# Fitting a minibinder to an AlpA family phage regulatory protein

How does a small protein grip a surface that is both greasy and charged? That was the problem posed by this site on an AlpA family phage regulatory protein from a Burkholderiales bacterium. Aromatic and aliphatic groups lay among lysine and arginine side chains, which offer both a carbon stem to pack against and a positive tip that is costly to bury unpaired.

Target sequence: MDALLRTPEVLTWYPKGKSAFYVDVRDGLFPAPVRLGLRSVAWPASEVEAIVQARIRGATDAEIRDLVRELHAKRLTAGLEREAA

The starting binder, 94 residues long: GLSAKQLDELTMQLYDALLVLRMEYGERSKEAAKAAFDAVYEIDFNELPPSEIDAALDAAKEKLAGKSAETRRILNEMIDELKKIAREFVRANQ

Structure prediction before any mutation:
Amino acid sequence: MDALLRTPEVLTWYPKGKSAFYVDVRDGLFPAPVRLGLRSVAWPASEVEAIVQARIRGATDAEIRDLVRELHAKRLTAGLEREAA
Amino acid sequence: GLSAKQLDELTMQLYDALLVLRMEYGERSKEAAKAAFDAVYEIDFNELPPSEIDAALDAAKEKLAGKSAETRRILNEMIDELKKIAREFVRANQ
Repeated sequence: MDALLRTPEVLTWYPKGKSAFYVDVRDGLFPAPVRLGLRSVAWPASEVEAIVQARIRGATDAEIRDLVRELHAKRLTAGLEREAA
Repeated sequence: GLSAKQLDELTMQLYDALLVLRMEYGERSKEAAKAAFDAVYEIDFNELPPSEIDAALDAAKEKLAGKSAETRRILNEMIDELKKIAREFVRANQ
């Protein structure tokens, strides 16, 4: 089961300063958020974990950008892939 | 003014709103929304006192003076929303 994390929660798992975090989002080094409301965003917890694990493995920036693209592509089928499991 | 904690909260609200605005205007035109977003995103809201936010946002308009009318219109709308957020926040916390 996945959860949606708001910015303060993301920063507990991805401990960058706020400016650096938002730069990573801009530059494709962290996933784009999903919209929760008029002025609010969140990130899937599984995607935050995937980025953190990639950093732990020593992934390069290029590899992280590829992962972000893969995570975004997987969003198109979120919640629709459960029949095989 | 605002406490350090309140300034931190304002900064997050401005960045979060900017991300939402990029999504909303991107449905009309991806190119124009990206250009407007990038111009505003260069502002480091973490380093700005609230009294300087309006001026910093207005300065971003000048970066796009040579761009299409659509891009400049979207930038103006983004700036207006961000100014509204900052004004509402300051009023609610003073």

All structures and binding effects described here were computed, and none has been tested by experiment. Each step mutated the current lead, the best design up to that point, and was compared with it.

## Along the binder's first helix

The model suggested that step 1, proline in place of Leu19 and leucine in place of Phe37, left affinity about where it was. Proline usually strains a helix, yet it kept leucine's contacts with the target's Tyr22 and Pro33. Phe37 had only grazed the target's Arg26, so perhaps little was lost there. The starting design remained the current lead.

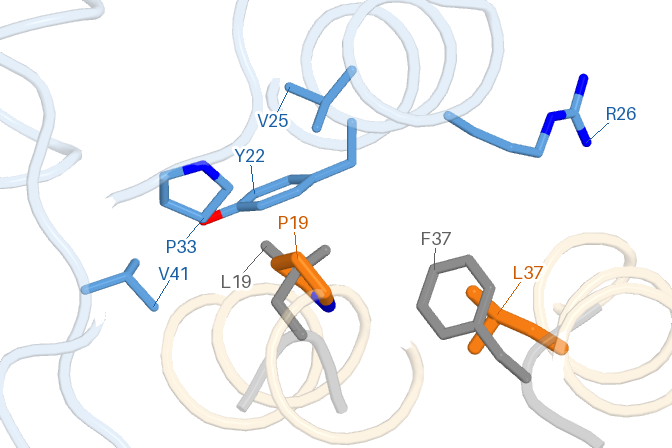
Proline in place of Leu19 and leucine in place of Phe37 near the target's Tyr22, Arg26 and Pro33, with old side chains gray, new ones orange and target residues blue. In every panel, a dashed line is a polar contact in that particular model; the description keeps to bonds found in a majority of the models.

In step 2, the binder bearing tyrosine in place of Asp8 and methionine in place of Lys84 was predicted to stick worse than the current lead. Lys84 had sat near a like charge, the target's Arg39, while Asp8 had formed a salt bridge with the target's Lys18. Losing that bridge may have outweighed any relief, but the variant could not be placed reliably on the target.

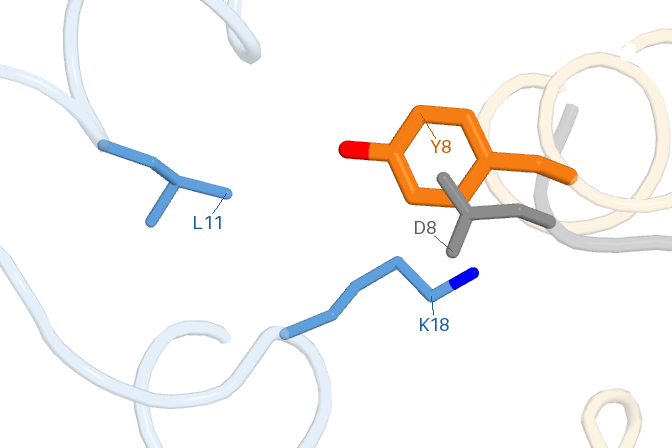
Tyrosine in place of Asp8, with the target's Leu11 and Lys18.

Step 3 put phenylalanine in place of Glu24, which did not appreciably alter the binder's predicted affinity. Glutamate had packed and paired with the target's Arg35, whereas the ring hardly reached it. That salt bridge appeared dispensable, though the mutation was not kept.

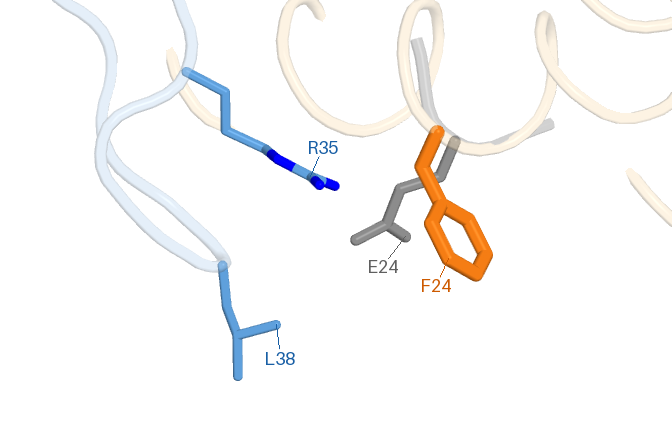
Phenylalanine in place of Glu24, with the target's Arg35 and Leu38.

Step 4 combined alanine in place of Met12, alanine in place of Asp16 and lysine in place of Glu24, and seemed to hurt modeled binding badly. Met12 had covered the target's Thr7, Pro8 and Lys18, and Asp16 had hydrogen-bonded to the target's Thr7 and Tyr22. Alanine could do little of either job, and the new lysine risked repulsion from the target's Arg35. No trustworthy arrangement emerged, and the blame could not be divided.

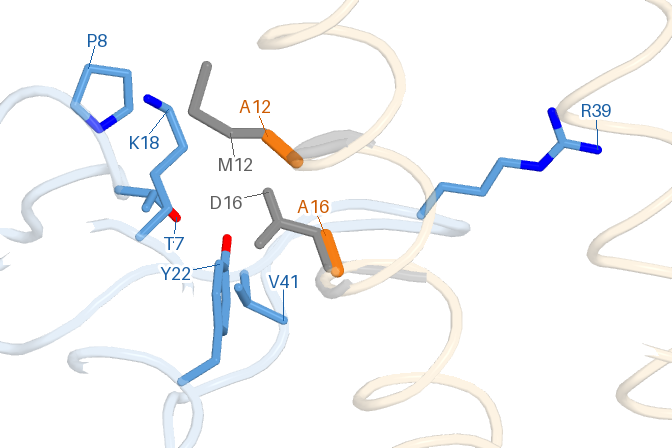
Alanine in place of both Met12 and Asp16, laid onto the earlier design's pose beside the target's Thr7, Pro8, Lys18 and Tyr22.

## Facing the target's Arg35 and Arg39

The step 5 variant, with glutamine in place of Val20, underperformed the current lead in predicted binding. Valine had rested against the target's Arg35 and Arg39. A neutral amide plausibly offered neither snug nonpolar packing nor a countercharge, although the modeled complex was too uncertain to show this.

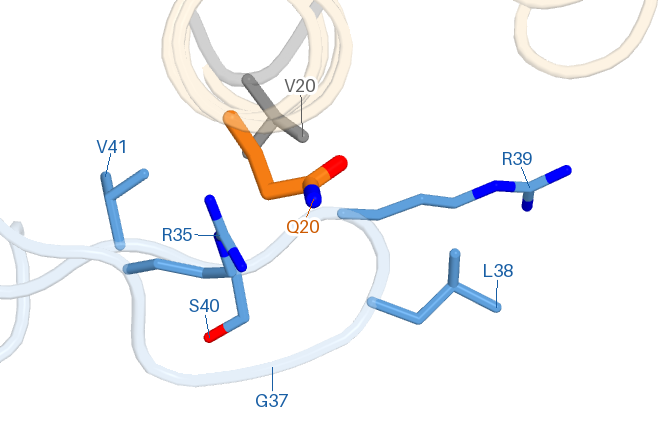
Glutamine in place of Val20, with the target's Arg35, Arg39 and Val41.

In step 6, methionine in place of Leu14, isoleucine in place of Val20 and glutamine in place of Phe45 together seemed highly favorable to predicted binding. Isoleucine kept valine's contacts and also reached the target's Val41. Gln45 hydrogen-bonded to the target's Ser19, where phenylalanine had made no lasting contact, while position 14 stayed off the interface. Elsewhere, the binder's Thr11 gained a hydrogen bond to the target's Lys18, and the binder's Phe37 settled against the target's Tyr22. No single mutation could be credited, and all three entered the new current lead.

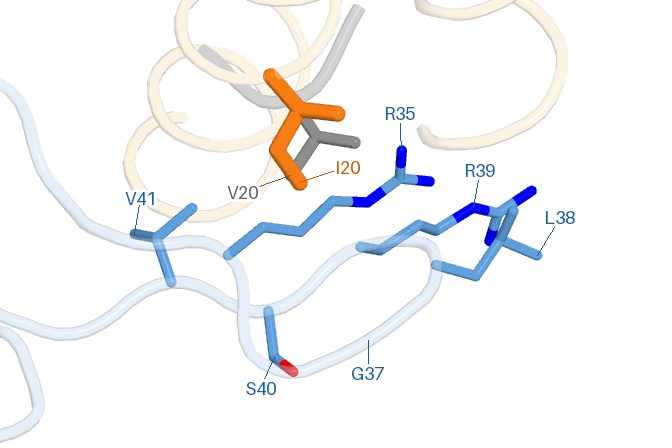
Isoleucine in place of Val20, with the target's Arg35, Arg39 and Val41.

## Around the target's Tyr22 and Arg26

For step 7, the model suggested that phenylalanine in place of Lys34 raised affinity. Lysine had made no stable contact, but the ring packed against the target's Arg26, and the binder's Arg22 gained a hydrogen bond to that residue's backbone. An aromatic face suits arginine's flat, positive group, and removing a nearby positive charge may also have helped. This became the current lead.

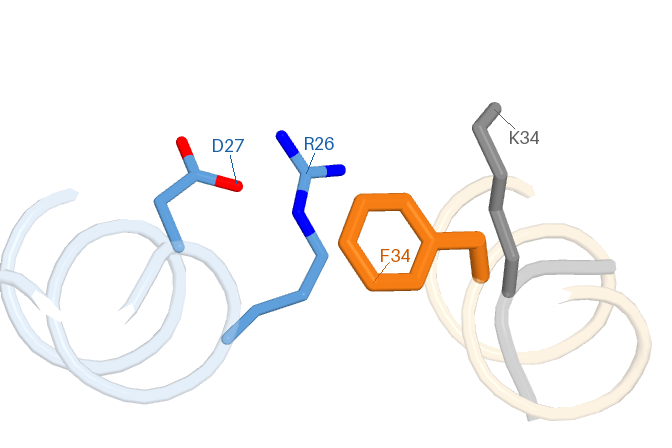
Phenylalanine in place of Lys34, with the target's Arg26 and Asp27.

The binder bearing serine in place of Tyr15, in step 8, was predicted to stick far worse than the current lead. Serine still touched the target's Tyr22, but presumably could not replace a ring's broad surface. The binder's Arg22 and Gln45 also lost their hydrogen bonds to the target, hinting that Tyr15 helped seat both helices.

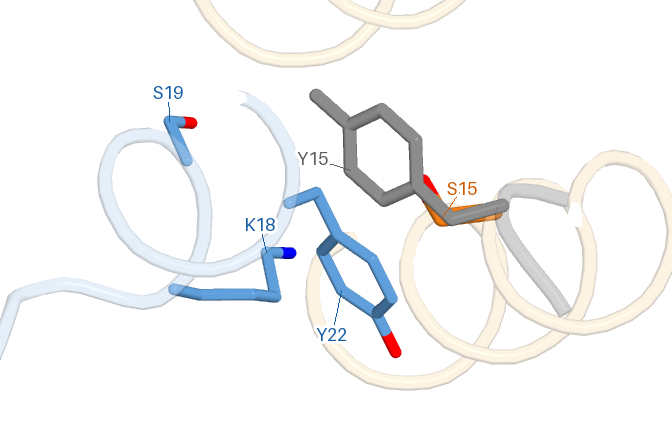
Serine in place of Tyr15, with the target's Lys18, Ser19 and Tyr22.

Step 9 introduced arginine in place of Phe37 and aspartate in place of Glu81, sharply decreasing the binder's computed affinity. Phe37 had by then been lying against the target's Tyr22, Val23 and Arg26. Arginine kept only the tyrosine contact and hydrogen-bonded to the target's Ser19, while the shorter Asp81 lost glutamate's salt bridge to the target's Arg39. Either loss could have mattered.

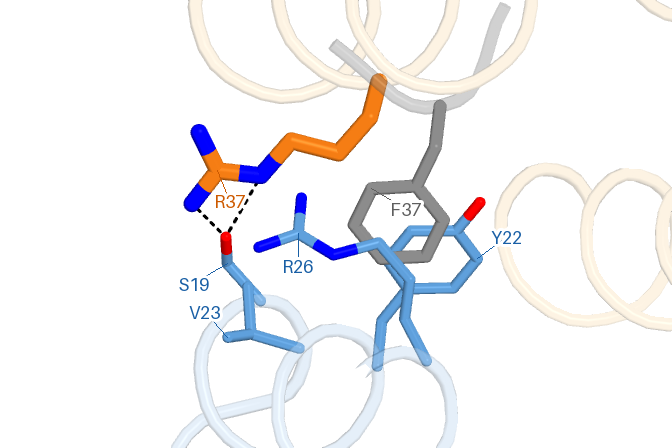
Arginine in place of Phe37, with the target's Ser19, Tyr22, Val23 and Arg26.

## The arginines and the aromatic patch

Step 10, aspartate in place of Ile20 and phenylalanine in place of Ala33, seemed to help modeled binding. Where isoleucine had only packed, aspartate formed salt bridges with the target's Arg35 and Arg39. Phe33 reached the target's Arg26, which alanine had not, and the binder's Ala17 and Leu21 closed against the target's Arg39. Charge pairing and aromatic packing were both plausible contributors, and both mutations passed into the current lead.

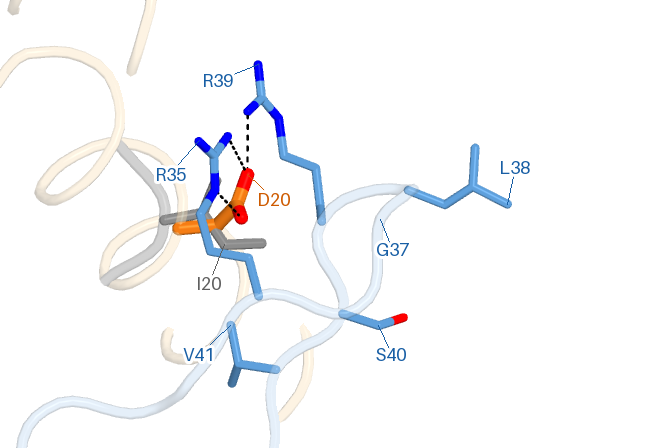
Aspartate in place of Ile20, with the target's Arg35, Arg39 and Val41.

The step 11 variant, with tryptophan in place of Tyr15 and tyrosine in place of Glu24, fell far short of the current lead in predicted binding. Tryptophan touched the target's Lys18 as well as its Tyr22. Tyr24 packed against the target's Arg35 but gave up glutamate's bridges to Arg35 and Arg39, and the binder's Asp20 lost its own bridge to the latter. A ring at position 24 had been tolerated earlier, which cast suspicion on the bulky tryptophan without isolating it.

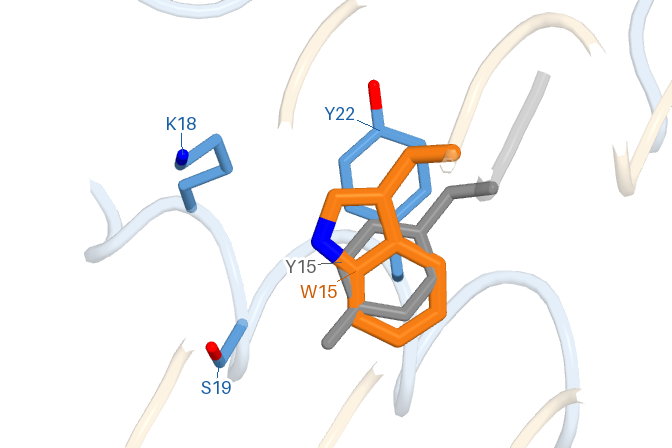
Tryptophan in place of Tyr15, with the target's Lys18, Ser19 and Tyr22.

In step 12, valine in place of Tyr15 and tryptophan in place of Phe34 appeared strongly unfavorable to predicted binding. The new side chains still met the target's Tyr22 and Arg26, respectively, so the contacts explained little. Given the serine result, losing the tyrosine was the likelier cause.

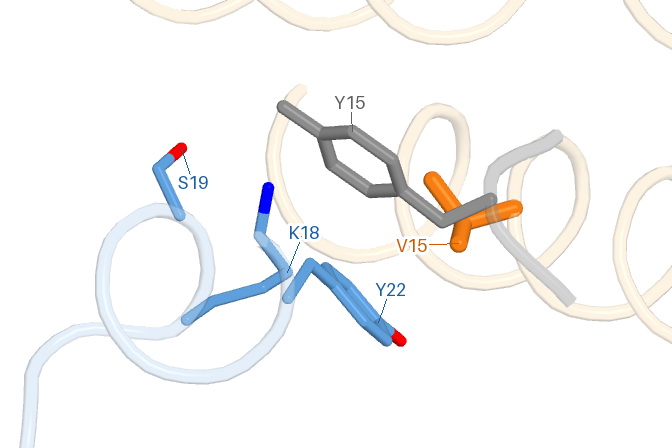
Valine in place of Tyr15, with the target's Lys18, Ser19 and Tyr22.

The model suggested that step 13, valine in place of Met12, tyrosine in place of Phe37 and glutamine in place of Tyr41, lowered affinity. Valine no longer reached the target's Pro8 or Tyr22. Tyr37 and Gln41 made hydrogen bonds, to the backbone of the target's Tyr22 and to its Arg26 respectively, but both let go of the target's Val23. The new polar contacts apparently did not repay the lost packing.

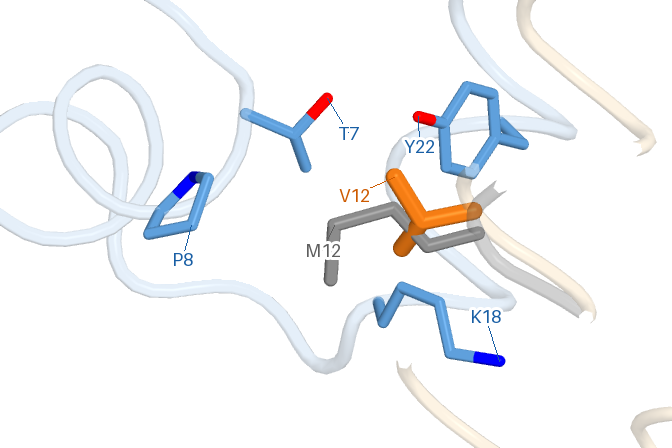
Valine in place of Met12, with the target's Thr7, Pro8, Lys18 and Tyr22.

## Across the first helix's binding face

In step 14, the binder bearing asparagine in place of Met12, tryptophan in place of Asp20 and phenylalanine in place of Met23 was expected to stick far worse than the current lead. Asparagine hydrogen-bonded to the target's Lys18 but abandoned its Thr7, Pro8 and Tyr22. Tryptophan spread over the target's loop around Gly37 and Leu38, at the price of aspartate's salt bridges, while Phe23 kept methionine's partners. The changes at positions 12 and 20 were thus the likelier causes.

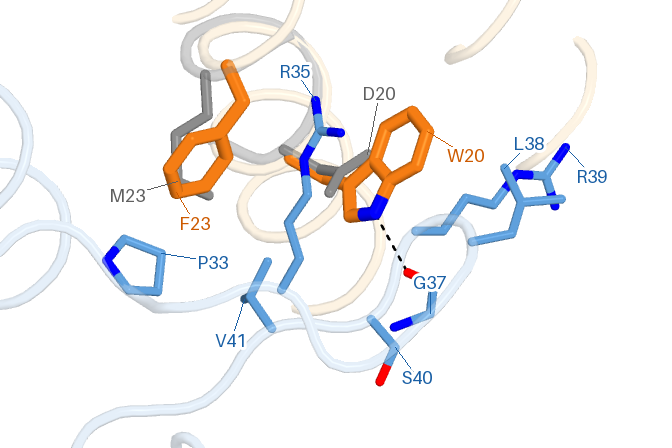
Tryptophan in place of Asp20 and phenylalanine in place of Met23, with the target's Pro33, Arg35, Gly37, Leu38 and Arg39.

Step 15 put glutamine in place of Ala17, decreasing the binder's predicted affinity. Both side chains touched the target's Arg39, but with glutamine present, the binder's Leu21 and Glu81 lost hold of that arginine. Alanine's small size probably left room for those neighbors to engage.

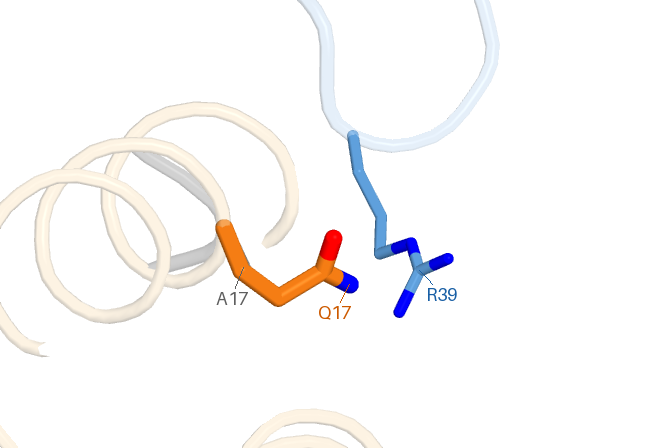
Glutamine in place of Ala17, with the target's Arg39.

Step 16 brought alanine in place of Tyr15, isoleucine in place of Asp20 and leucine in place of Phe37, and seemed to hurt computed binding severely. Alanine offered the target's Tyr22 only a methyl group, isoleucine traded salt bridges for packing, and leucine lost the target's Val23 and Arg26. Since the latter two had each been tolerated in earlier designs, suspicion again fell on position 15.

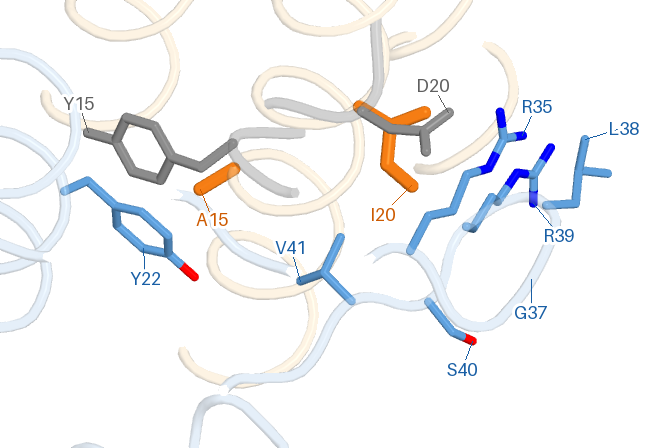
Isoleucine in place of Asp20 and alanine in place of Tyr15, with the target's Tyr22, Arg35, Arg39 and Val41.

## Near the target's Pro33 and Arg26

The step 17 variant, with tyrosine in place of Met23 and alanine in place of Asp38, roughly paralleled the current lead in predicted binding. Tyrosine kept the packing against the target's Pro33 and Arg35, adding hydrogen bonds to the target's Pro33 backbone and Arg75. Alanine forfeited a salt bridge to the target's Arg26. Gain and loss may have canceled, or both may have been minor. Neither mutation was kept.

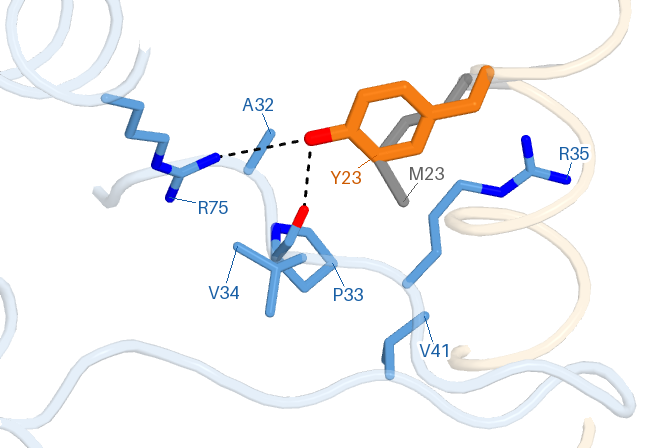
Tyrosine in place of Met23, with the target's Pro33, Arg35 and Arg75.

In step 18, phenylalanine in place of Leu19 and asparagine in place of Phe34 seemed largely inconsequential for predicted binding. Phe19 kept the target's Tyr22, Val25 and Pro33, exchanging its Trp43 for its Arg26, which Asn34 only brushed. The new ring, or the binder's Phe33, may have covered for the departed one. The current lead stood.

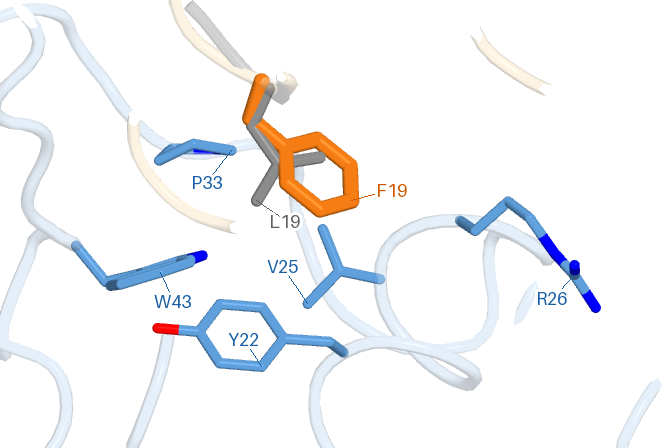
Phenylalanine in place of Leu19, with the target's Tyr22, Val25, Arg26, Pro33 and Trp43.

## What the target asked of a binder

The best design came from step 10 and was predicted to bind far better than the start, with a confidently modeled interface. It carried forward Met14, Asp20, Phe33, Phe34 and Gln45.

Its sequence: GLSAKQLDELTMQMYDALLDLRMEYGERSKEAFFAAFDAVYEIDQNELPPSEIDAALDAAKEKLAGKSAETRRILNEMIDELKKIAREFVRANQ

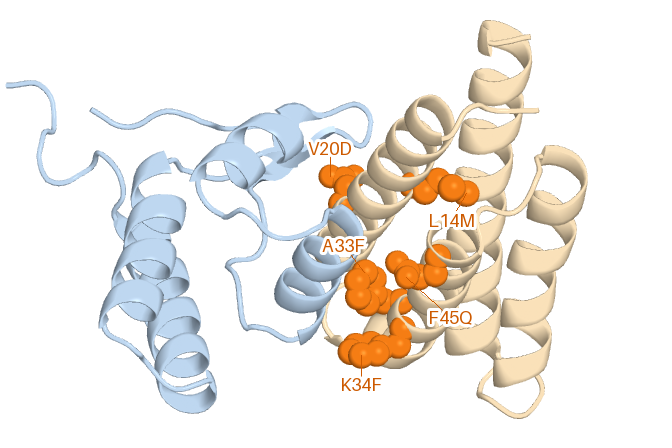
The whole final complex, with the target pale blue, the binder pale orange and side chains that differ from the start as orange spheres.

The predictions most clearly favored the binder's Tyr15 against the target's Tyr22. Every variant that replaced it, whether with something smaller or larger, fared far worse, though only serine was tried alone. They also favored long, flexible Met12 across the target's Thr7, Pro8, Lys18 and Tyr22, on evidence from combined mutations only.

The target's positive residues called for different treatments. Around its Arg26, the predictions favored binder phenylalanines at positions 33, 34 and 37, although not every ring appeared essential. At its Arg35 and Arg39, they favored the binder's Asp20, supported by Glu24 and Glu81, with a small residue at position 17. Near its Lys18 and Ser19, the preferred design used the binder's Asp8, Thr11, Asp44 and Gln45 as polar partners. Binder positions 19 and 23, over the target's Pro33, accepted more than one largely nonpolar shape.

The modeled results argued against replacing the binder's Tyr15, shortening Met12, crowding position 17, putting glutamine at position 20, or bringing positive charge toward the target's arginines. Above all, they favored preserving close packing and charge pairs over trading them for extra hydrogen bonds or sheer bulk.